# Fitting a helical minibinder to an MPN domain protein

Target, an MPN domain-containing protein from Actinomycetota (possibly a single domain of it): MTSDLTRALQVSASVMNQIGKHAILCYPEEACGLLVGSGATNTVLEFHPTENTAKSARVYTINAREHLIIEREAENAGLEVIGVIHSHTHTEAYPSSTDVAQAPDPTWQYMIVTLKRGVPEPRNFRIINEVITETLIQVS

Starting binder, 79 residues: NSEELKEEVFKFLLMLLFFFDISEETKEELRKAFEDFERSGSDELLEEFLRAARKVIEKAKKDPKNENIKFFEKIFRRR

Computed backbone of the complex, before any changes:
């Protein structure tokens, strides 16, 4: 690994399955949720589905109260919110201009799951100063 | 309307592919049947898709260990 931006995101098969399920159950709305784990090891330990308050197939907004509760619970467990997932219902798993505008935290992982081909297909990104860098998802 | 129907059928496809233990060959056949329906809007192609989907569901009902069938029925149960 030659830089922090290329470091793979570690995710268990169980957590990935939870993410895929949530994306499907929210369709035709965009799903969203928070990734909780360790920034130090770049590891997702928990997926926390959240309500998309935009209620839209094209954009997402995470419920602010849910975000605060999840963040506090993660801190109390010695973990942190390390990223966010949302789904794309009919487009590729790649950040839109809206996704970039909604990505204010350069330390987060931005996972996008597309349903375009009839199965959940995840990709993961870092977004720093509007520059998009894809990173691998290592499923274990 | 036509777009709402396509969305409903697509969600049905997603649920079949994710929650049912079916071969990759069968998954591809279902996906192709949906795509043929989506492209044309043909009632005949919708019936072909639904016929294929019913075979998958009926096979799953015969497996007493398949808890996914109960979850699937709950999601798509008419009220």
């Amino acid at each position: 690994m030659t830089s922090d931006l290329t470091r793979a995101l570690q995710v268990s098969a169980s957590v990935m399955n939870q993410i895929g399920k949530h994306a499907i159950l929210c369709y035709p709305e965009e799903a969203c949720g928070l990734l909780v784990g360790s920034g130090a090891t770049n590891t997702v330990l928990e997926f926390h589905p959240t309500e998309n308050t935009a209620k839209s197939a094209r954009v997402y907004t995470i419920n602010a109260r849910e975000h605060l509760i999840i963040e506090r619970e993660a801190e109390n467990a010695g973990l942190e919110v390390i990223g966010v997932i949302h789904s794309h219902t009919h487009t590729e798993a790649y950040p839109s201009s809206t996704d970039v505008a909604q990505a204010p935290d350069p330390t987060w992982q931005y996972m996008i799951v597309t349903l375009k081909r009839g199965v959940p297909e995840p990709r993961n990104f870092r977004i720093i100063n509007e520059v998009i860098t894809e990173t691998l998802i290592q499923v274990s | 309307n036509s777009e709402e129907l396509k969305e409903e059928v697509f969600k049905f496809l997603l649920m079949l592919l994710f929650f049912f233990d079916i071969s990759e060959e069968t998954k591809e056949e279902l996906r192709k049947a949906f795509e043929d329906f989506e492209r044309s809007g043909s009632d005949e192609l919708l019936e072909e898709f639904l016929r294929a989907a019913r075979k998958v569901i009926e096979k799953a009902k015969k497996d007493p260990k398949n808890e996914n069938i109960k979850f699937f029925e709950k999601i798509f149960r008419r009220r």

The site combines a target helix, bearing Asn17, Gly20, Lys21, Ile24 and Leu25, with loops that include Tyr27, Pro28, His90 and the stretch from Leu115 to Pro120. The binder meets it mainly through helix 1. All structures and outcomes here are computed predictions, not measurements. Each design is made from the best so far, the incumbent, and compared with it; mutations carry forward only when a design replaces the incumbent.

## The binding face of helix 1

Design 1 is E7L+M15Q. Binder Glu7 grazes target Tyr27 and Pro28, while Met15 rests on target Ile24 and Leu25. Predicted affinity falls. No reliable pose emerges, but a polar amide may be a poor partner for these aliphatic target residues.

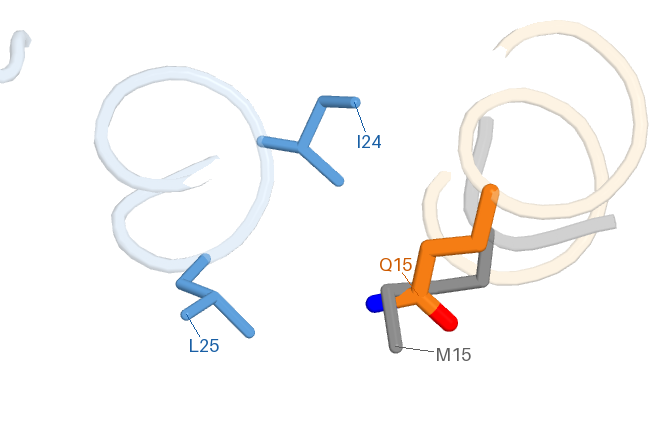
M15Q beside target Ile24 and Leu25, with the old side chain gray, the new one orange and the target's residues blue. Only one of the repeated predictions is pictured each time, with dashes for its possible hydrogen bonds; the text follows the consensus of the predictions, so the two can differ.

Design 2, E7Y+F10I+F18I, changes Glu7 along with two binder rings: Phe10, which meets target Tyr27, His90 and Gly118, and Phe18, which lies among target Asn17, Gly20, Lys21, Ile24 and Pro120. Predicted affinity falls sharply, and the binder's placement is uncertain. Glycine leaves room on a helix surface, which a flat ring plausibly covers better than a short, branched chain.

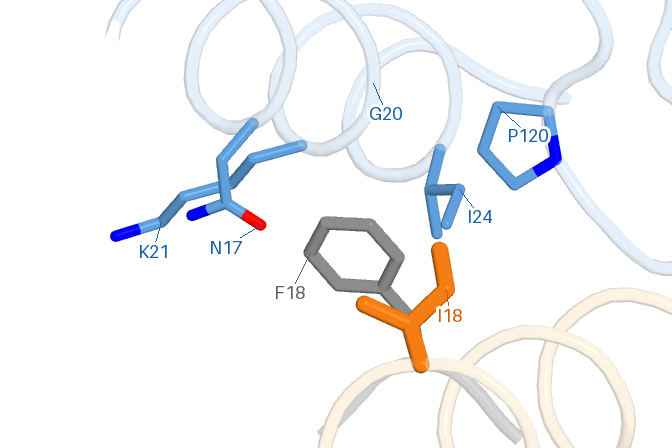
F18I, overlaid on the earlier pose, with target Asn17, Gly20, Lys21, Ile24 and Pro120.

Design 3 is L14Y+L17T+F18N. Near Phe18, binder Leu14 contacts target Ile24, Tyr27, Leu115 and Gly118, and Leu17 also touches that glycine. The result is a steep fall in predicted affinity, without a dependable structure. Tyrosine may crowd position 14, while asparagine gives up nonpolar surface at 18.

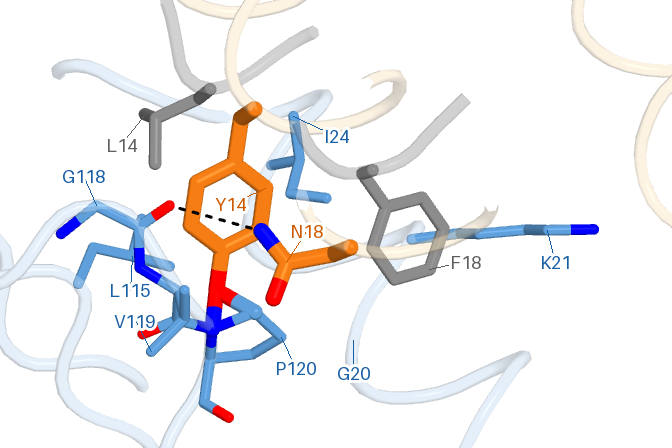
L14Y+F18N among target Gly20, Lys21, Ile24, Leu115 and Pro120.

## The flanking helices and the central patch

Design 4, E29K+F71I+R78K, alters binder helices 2 and 4. Phe71 touches target Leu25, whereas Glu29 and Arg78 have no lasting target contact. Predicted affinity rises, making this the incumbent. None of the new side chains steadily touches the target, so the contacts do not explain the gain.

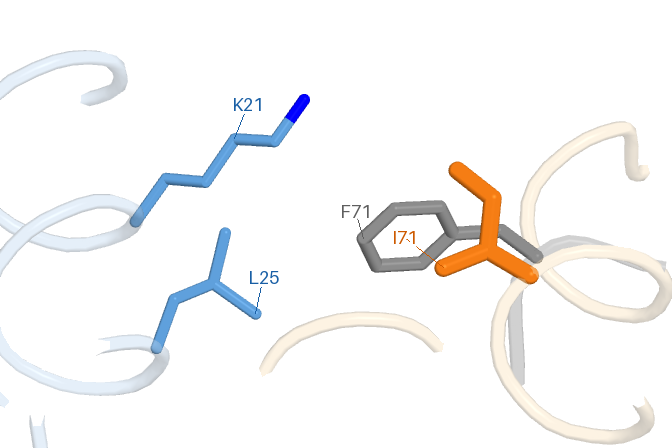
F71I with target Lys21 and Leu25.

Design 5, L14Y+M15V+F18K, replaces the binder residues that surround target Ile24. Predicted affinity falls far below the incumbent's. The pose is unresolved, although lysine at 18 would presumably bring a positive charge onto a nonpolar patch beside target Lys21.

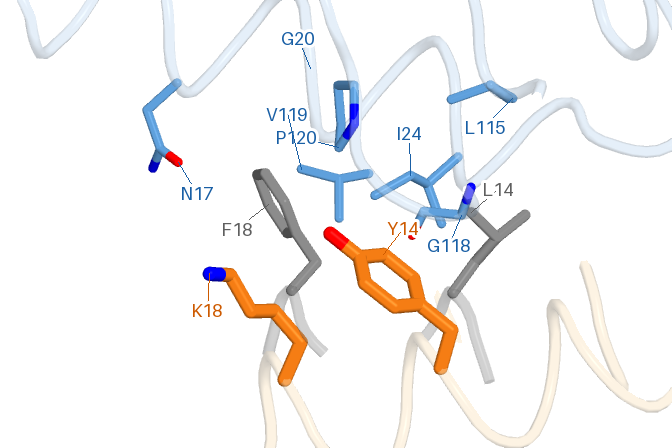
L14Y+F18K with target Asn17, Gly20, Ile24, Leu115 and Pro120.

Design 6 is K11F+L14V+R31T. Besides the central Leu14, it changes binder Lys11, which hydrogen-bonds to the backbone of target Leu25 and Tyr27, and Arg31, which bonds to that of target Arg117. Predicted affinity falls heavily, leaving no trustworthy pose. Phenylalanine cannot supply lysine's side-chain bonds, and valine may be too short for position 14.

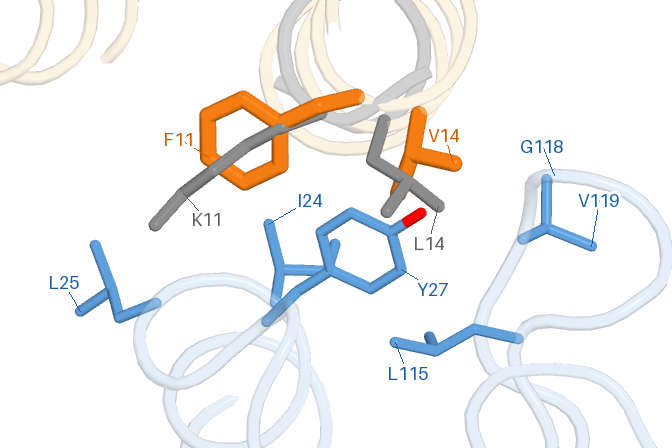
K11F+L14V near target Ile24, Leu25, Tyr27 and Leu115.

## Between the Gly118 loop and the target helix

Design 7 is L17N+R31M. In the incumbent, binder Leu17 only brushes target Gly118 and Val119, and Arg31 bonds to the backbone of target Arg117. Predicted affinity rises sharply, and both mutations carry forward. The binder's new Asn17 hydrogen-bonds to the Gly118 backbone and contacts Val119, while Met31 lies against Arg117. The amide probably satisfies exposed loop backbone, and methionine may relieve repulsion between the arginines; their contributions cannot be separated.

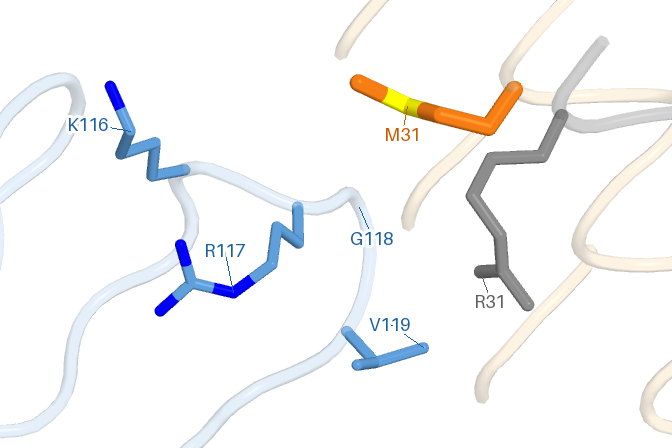
R31M beside target Lys116, Arg117, Gly118 and Val119.

Design 8 is F10W+K11R. Binder Phe10 now touches target Tyr27 and Gly118, and Lys11 holds the backbone of target Leu25 and Tyr27. A large fall in predicted affinity follows. Trp10 additionally reaches target Lys116 and Arg117, but Arg11 loses the backbone bonds and merely leans on Tyr27. Keeping the charge apparently does not preserve the bonding geometry, and broader contact need not be better contact.

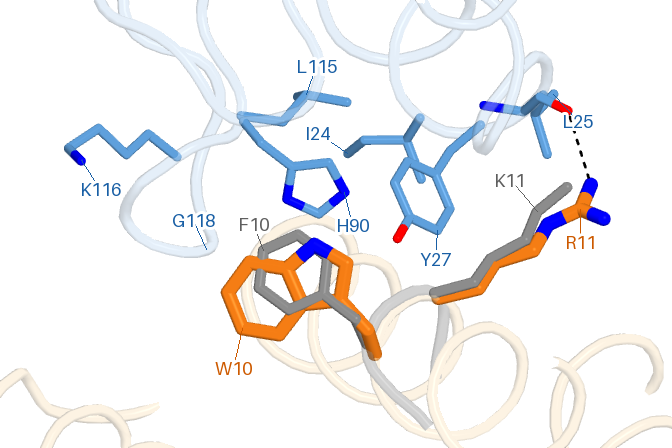
F10W+K11R with target Leu25, Tyr27, Lys116 and Gly118.

Design 9, L14I+F18Y, changes two binder residues that each bridge target Ile24 and the Gly118 loop. Predicted affinity falls steeply. Ile14 keeps leucine's partners, but Tyr18 retains only target Lys21 and Ile24. Binder Lys11 and Met15 also stop packing against target Leu25, and Phe19 leaves target Lys21. The added hydroxyl or shifted branch may displace the whole helix.

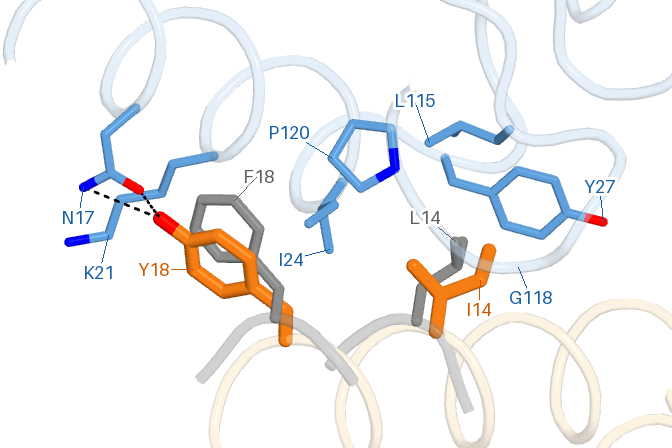
L14I+F18Y among target Asn17, Lys21, Ile24, Tyr27 and Pro120.

Design 10, F10D+F18Y, alters the binder rings over target Tyr27 and Gly20, respectively. Again predicted affinity falls a long way, this time without a credible pose. Aspartate would remove ring packing against Tyr27, perhaps compounding a poor fit at 18.

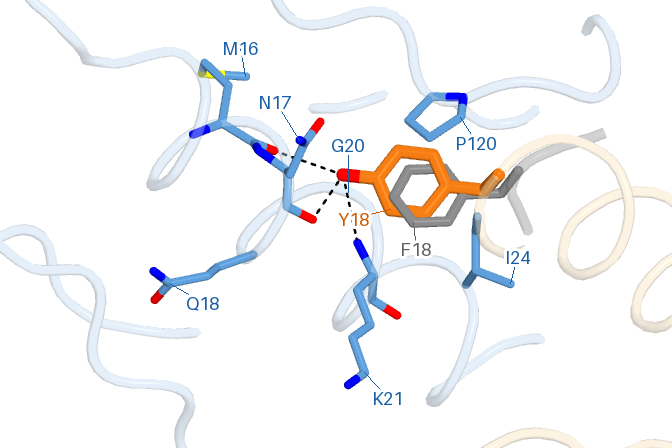
F18Y with target Asn17, Gly20, Lys21, Ile24 and Pro120.

Design 11 is L13E+F18L+M31Y. Binder Leu13 skims target Gly118, Phe18 covers the target helix, and Met31 meets target Arg117. Predicted affinity falls greatly. The complex is too uncertain to show why, though leucine may be unable to match the ring's broad face.

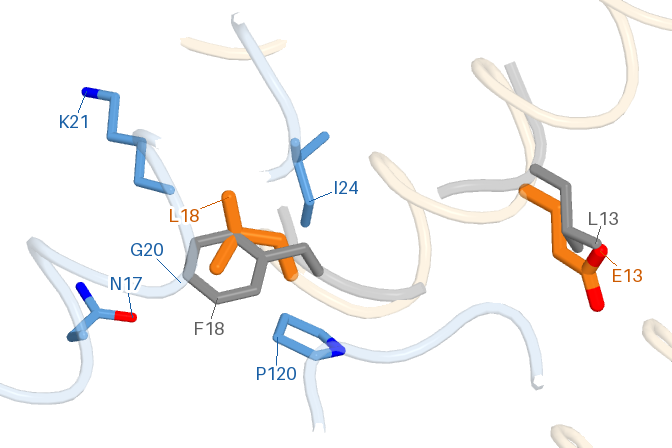
L13E+F18L with target Asn17, Gly20, Lys21, Ile24 and Pro120.

Design 12 is E7V+K11W+F18Y. Binder Glu7 rests on target Pro28, Lys11 bonds to the nearby backbone, and Phe18 sits over target Gly20. The fall in predicted affinity is large. Val7 gains contact with target Tyr27, and Trp11 and Tyr18 bond to the backbone of target Ile24 and Asn17, respectively. These bonds seemingly cannot repay the loss of lysine's bonds and of ring contact with target Gly20 and Pro120.

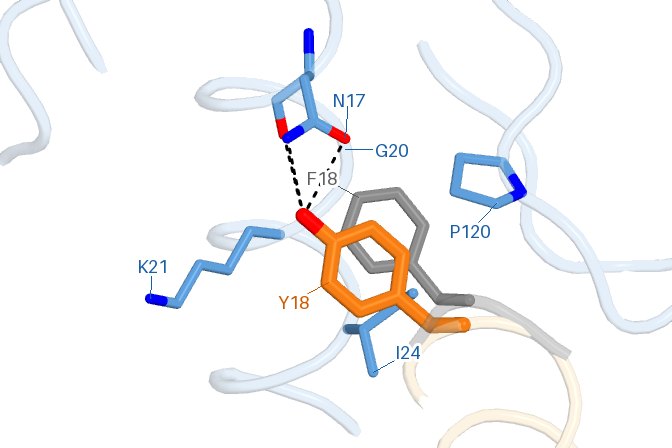
F18Y beside target Asn17, Gly20, Lys21, Ile24 and Pro120.

Design 13 is L14I+N17L+K74A. Binder Leu14 occupies the central patch, Asn17 bonds to target Gly118, and Lys74 has no steady target partner. Predicted affinity falls sharply, and no pose is well supported. Leucine cannot make the amide's hydrogen bond, a likely cost alongside the altered branching at 14.

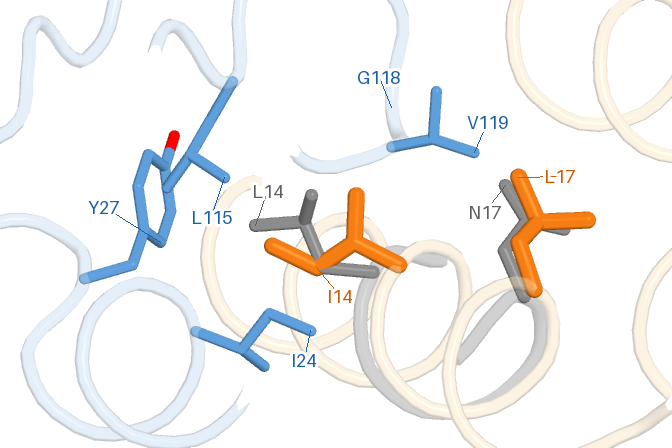
L14I+N17L near target Ile24, Tyr27, Leu115, Gly118 and Val119.

## Around target Tyr27 and Ile24

Design 14 is F10D+M15W+F19M. Binder Phe10 contacts target Tyr27 and Gly118, Met15 target Ile24 and Leu25, and Phe19 target Lys21. Predicted affinity falls by a wide margin. With the binding mode unsettled, a charge at 10 and excess bulk at 15 are only plausible causes.

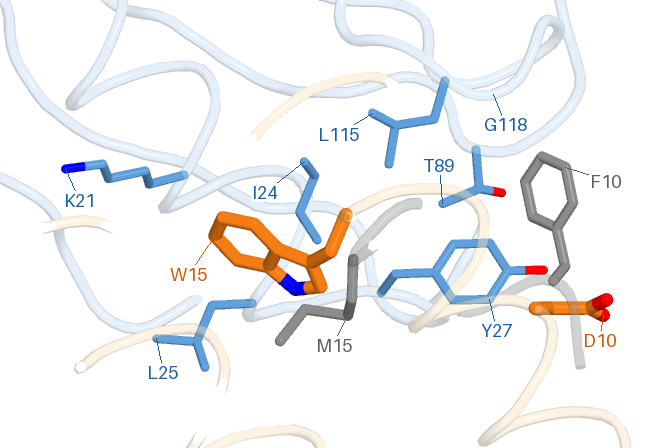
F10D+M15W with target Lys21, Ile24, Leu25, Tyr27 and Gly118.

Design 15, F10H+M15L+F20L, changes the same Phe10 and Met15, plus Phe20, a binder loop residue without stable target contact. Predicted affinity rises, and this design becomes the incumbent. His10 hydrogen-bonds to target Tyr27 and the Leu115 backbone while lying against Tyr27 and Lys116. Leu15 keeps target Ile24; binder Leu13 settles onto target Gly118, and Leu14 and Met31 gain target Val119. A compact ring with polar nitrogens may suit this partly polar spot, although no mutation is tested alone.

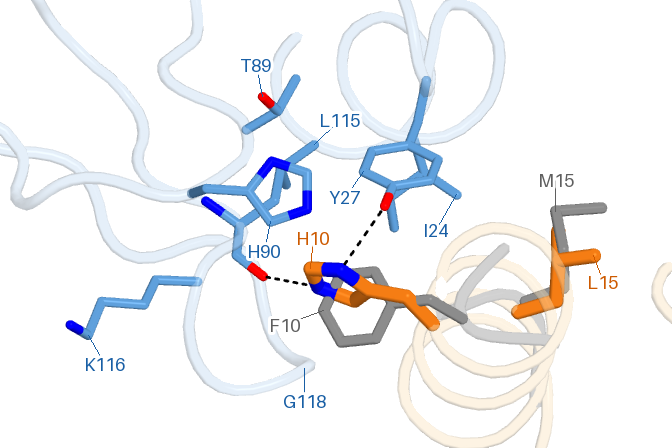
F10H+M15L among target Ile24, Tyr27, Leu115, Lys116 and Gly118.

Design 16 is E7M+K11I. Binder Glu7 touches target Pro28, and Lys11 still bonds to the backbone of target Leu25 and Tyr27. Predicted affinity falls. Met7 contacts Tyr27 and Pro28, and Ile11 contacts Tyr27, but the backbone bonds vanish and binder Leu15 loses target Ile24. Nonpolar contact appears to be a poor exchange for those bonds.

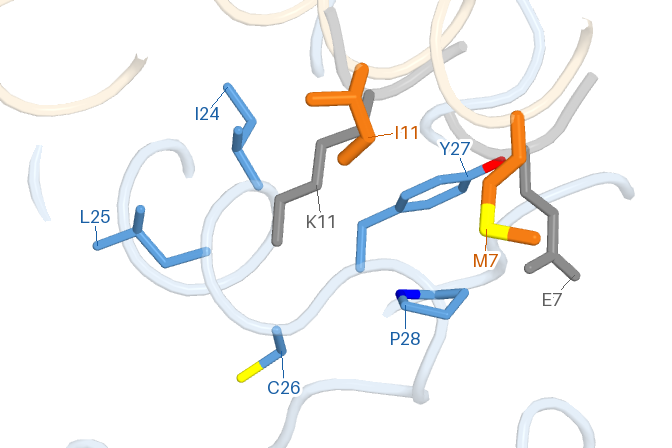
E7M+K11I beside target Ile24, Leu25, Tyr27 and Pro28.

## The whole interface

Design 15 is the best overall, with a confidently modelled interface and predicted affinity far above the start. It carries F10H+M15L+L17N+F20L+E29K+R31M+F71I+R78K.

Final binder: NSEELKEEVHKFLLLLNFFLDISEETKEKLMKAFEDFERSGSDELLEEFLRAARKVIEKAKKDPKNENIKIFEKIFRKR

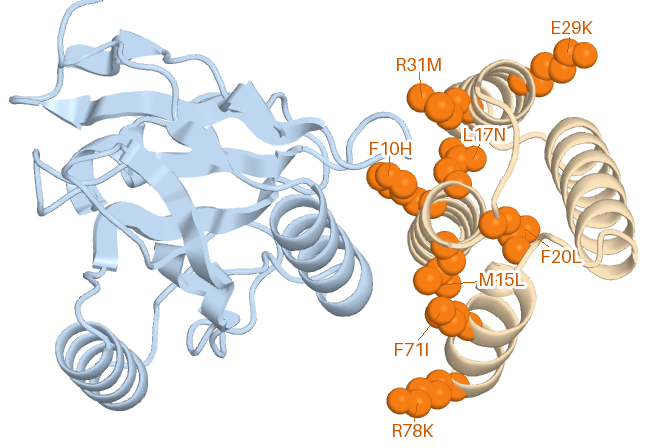
The final complex, with the target pale blue, the binder pale orange and side chains that differ from the start as orange spheres.

The predictions favor a closely fitted nonpolar center on binder helix 1: Leu14 between target Ile24, Tyr27 and Leu115, and Phe18 over target Gly20 and Pro120. Leucine or methionine at 15 supports this center, with Phe19 against target Lys21 and Ile75 against target Leu25.

Around it, they favor side chains that hydrogen-bond to the target's backbone: histidine at binder position 10, lysine at 11 and asparagine at 17. Neutral, flexible methionine at 31 appears to suit target Arg117.

They disfavor replacing binder Lys11, Leu14 or Phe18, even with close relatives. Designs with aspartate, isoleucine or tryptophan at 10, glutamine, valine or tryptophan at 15, or a hydrophobic residue at 7 also lose predicted affinity. Because the mutations always come in groups, each of these preferences is an inference.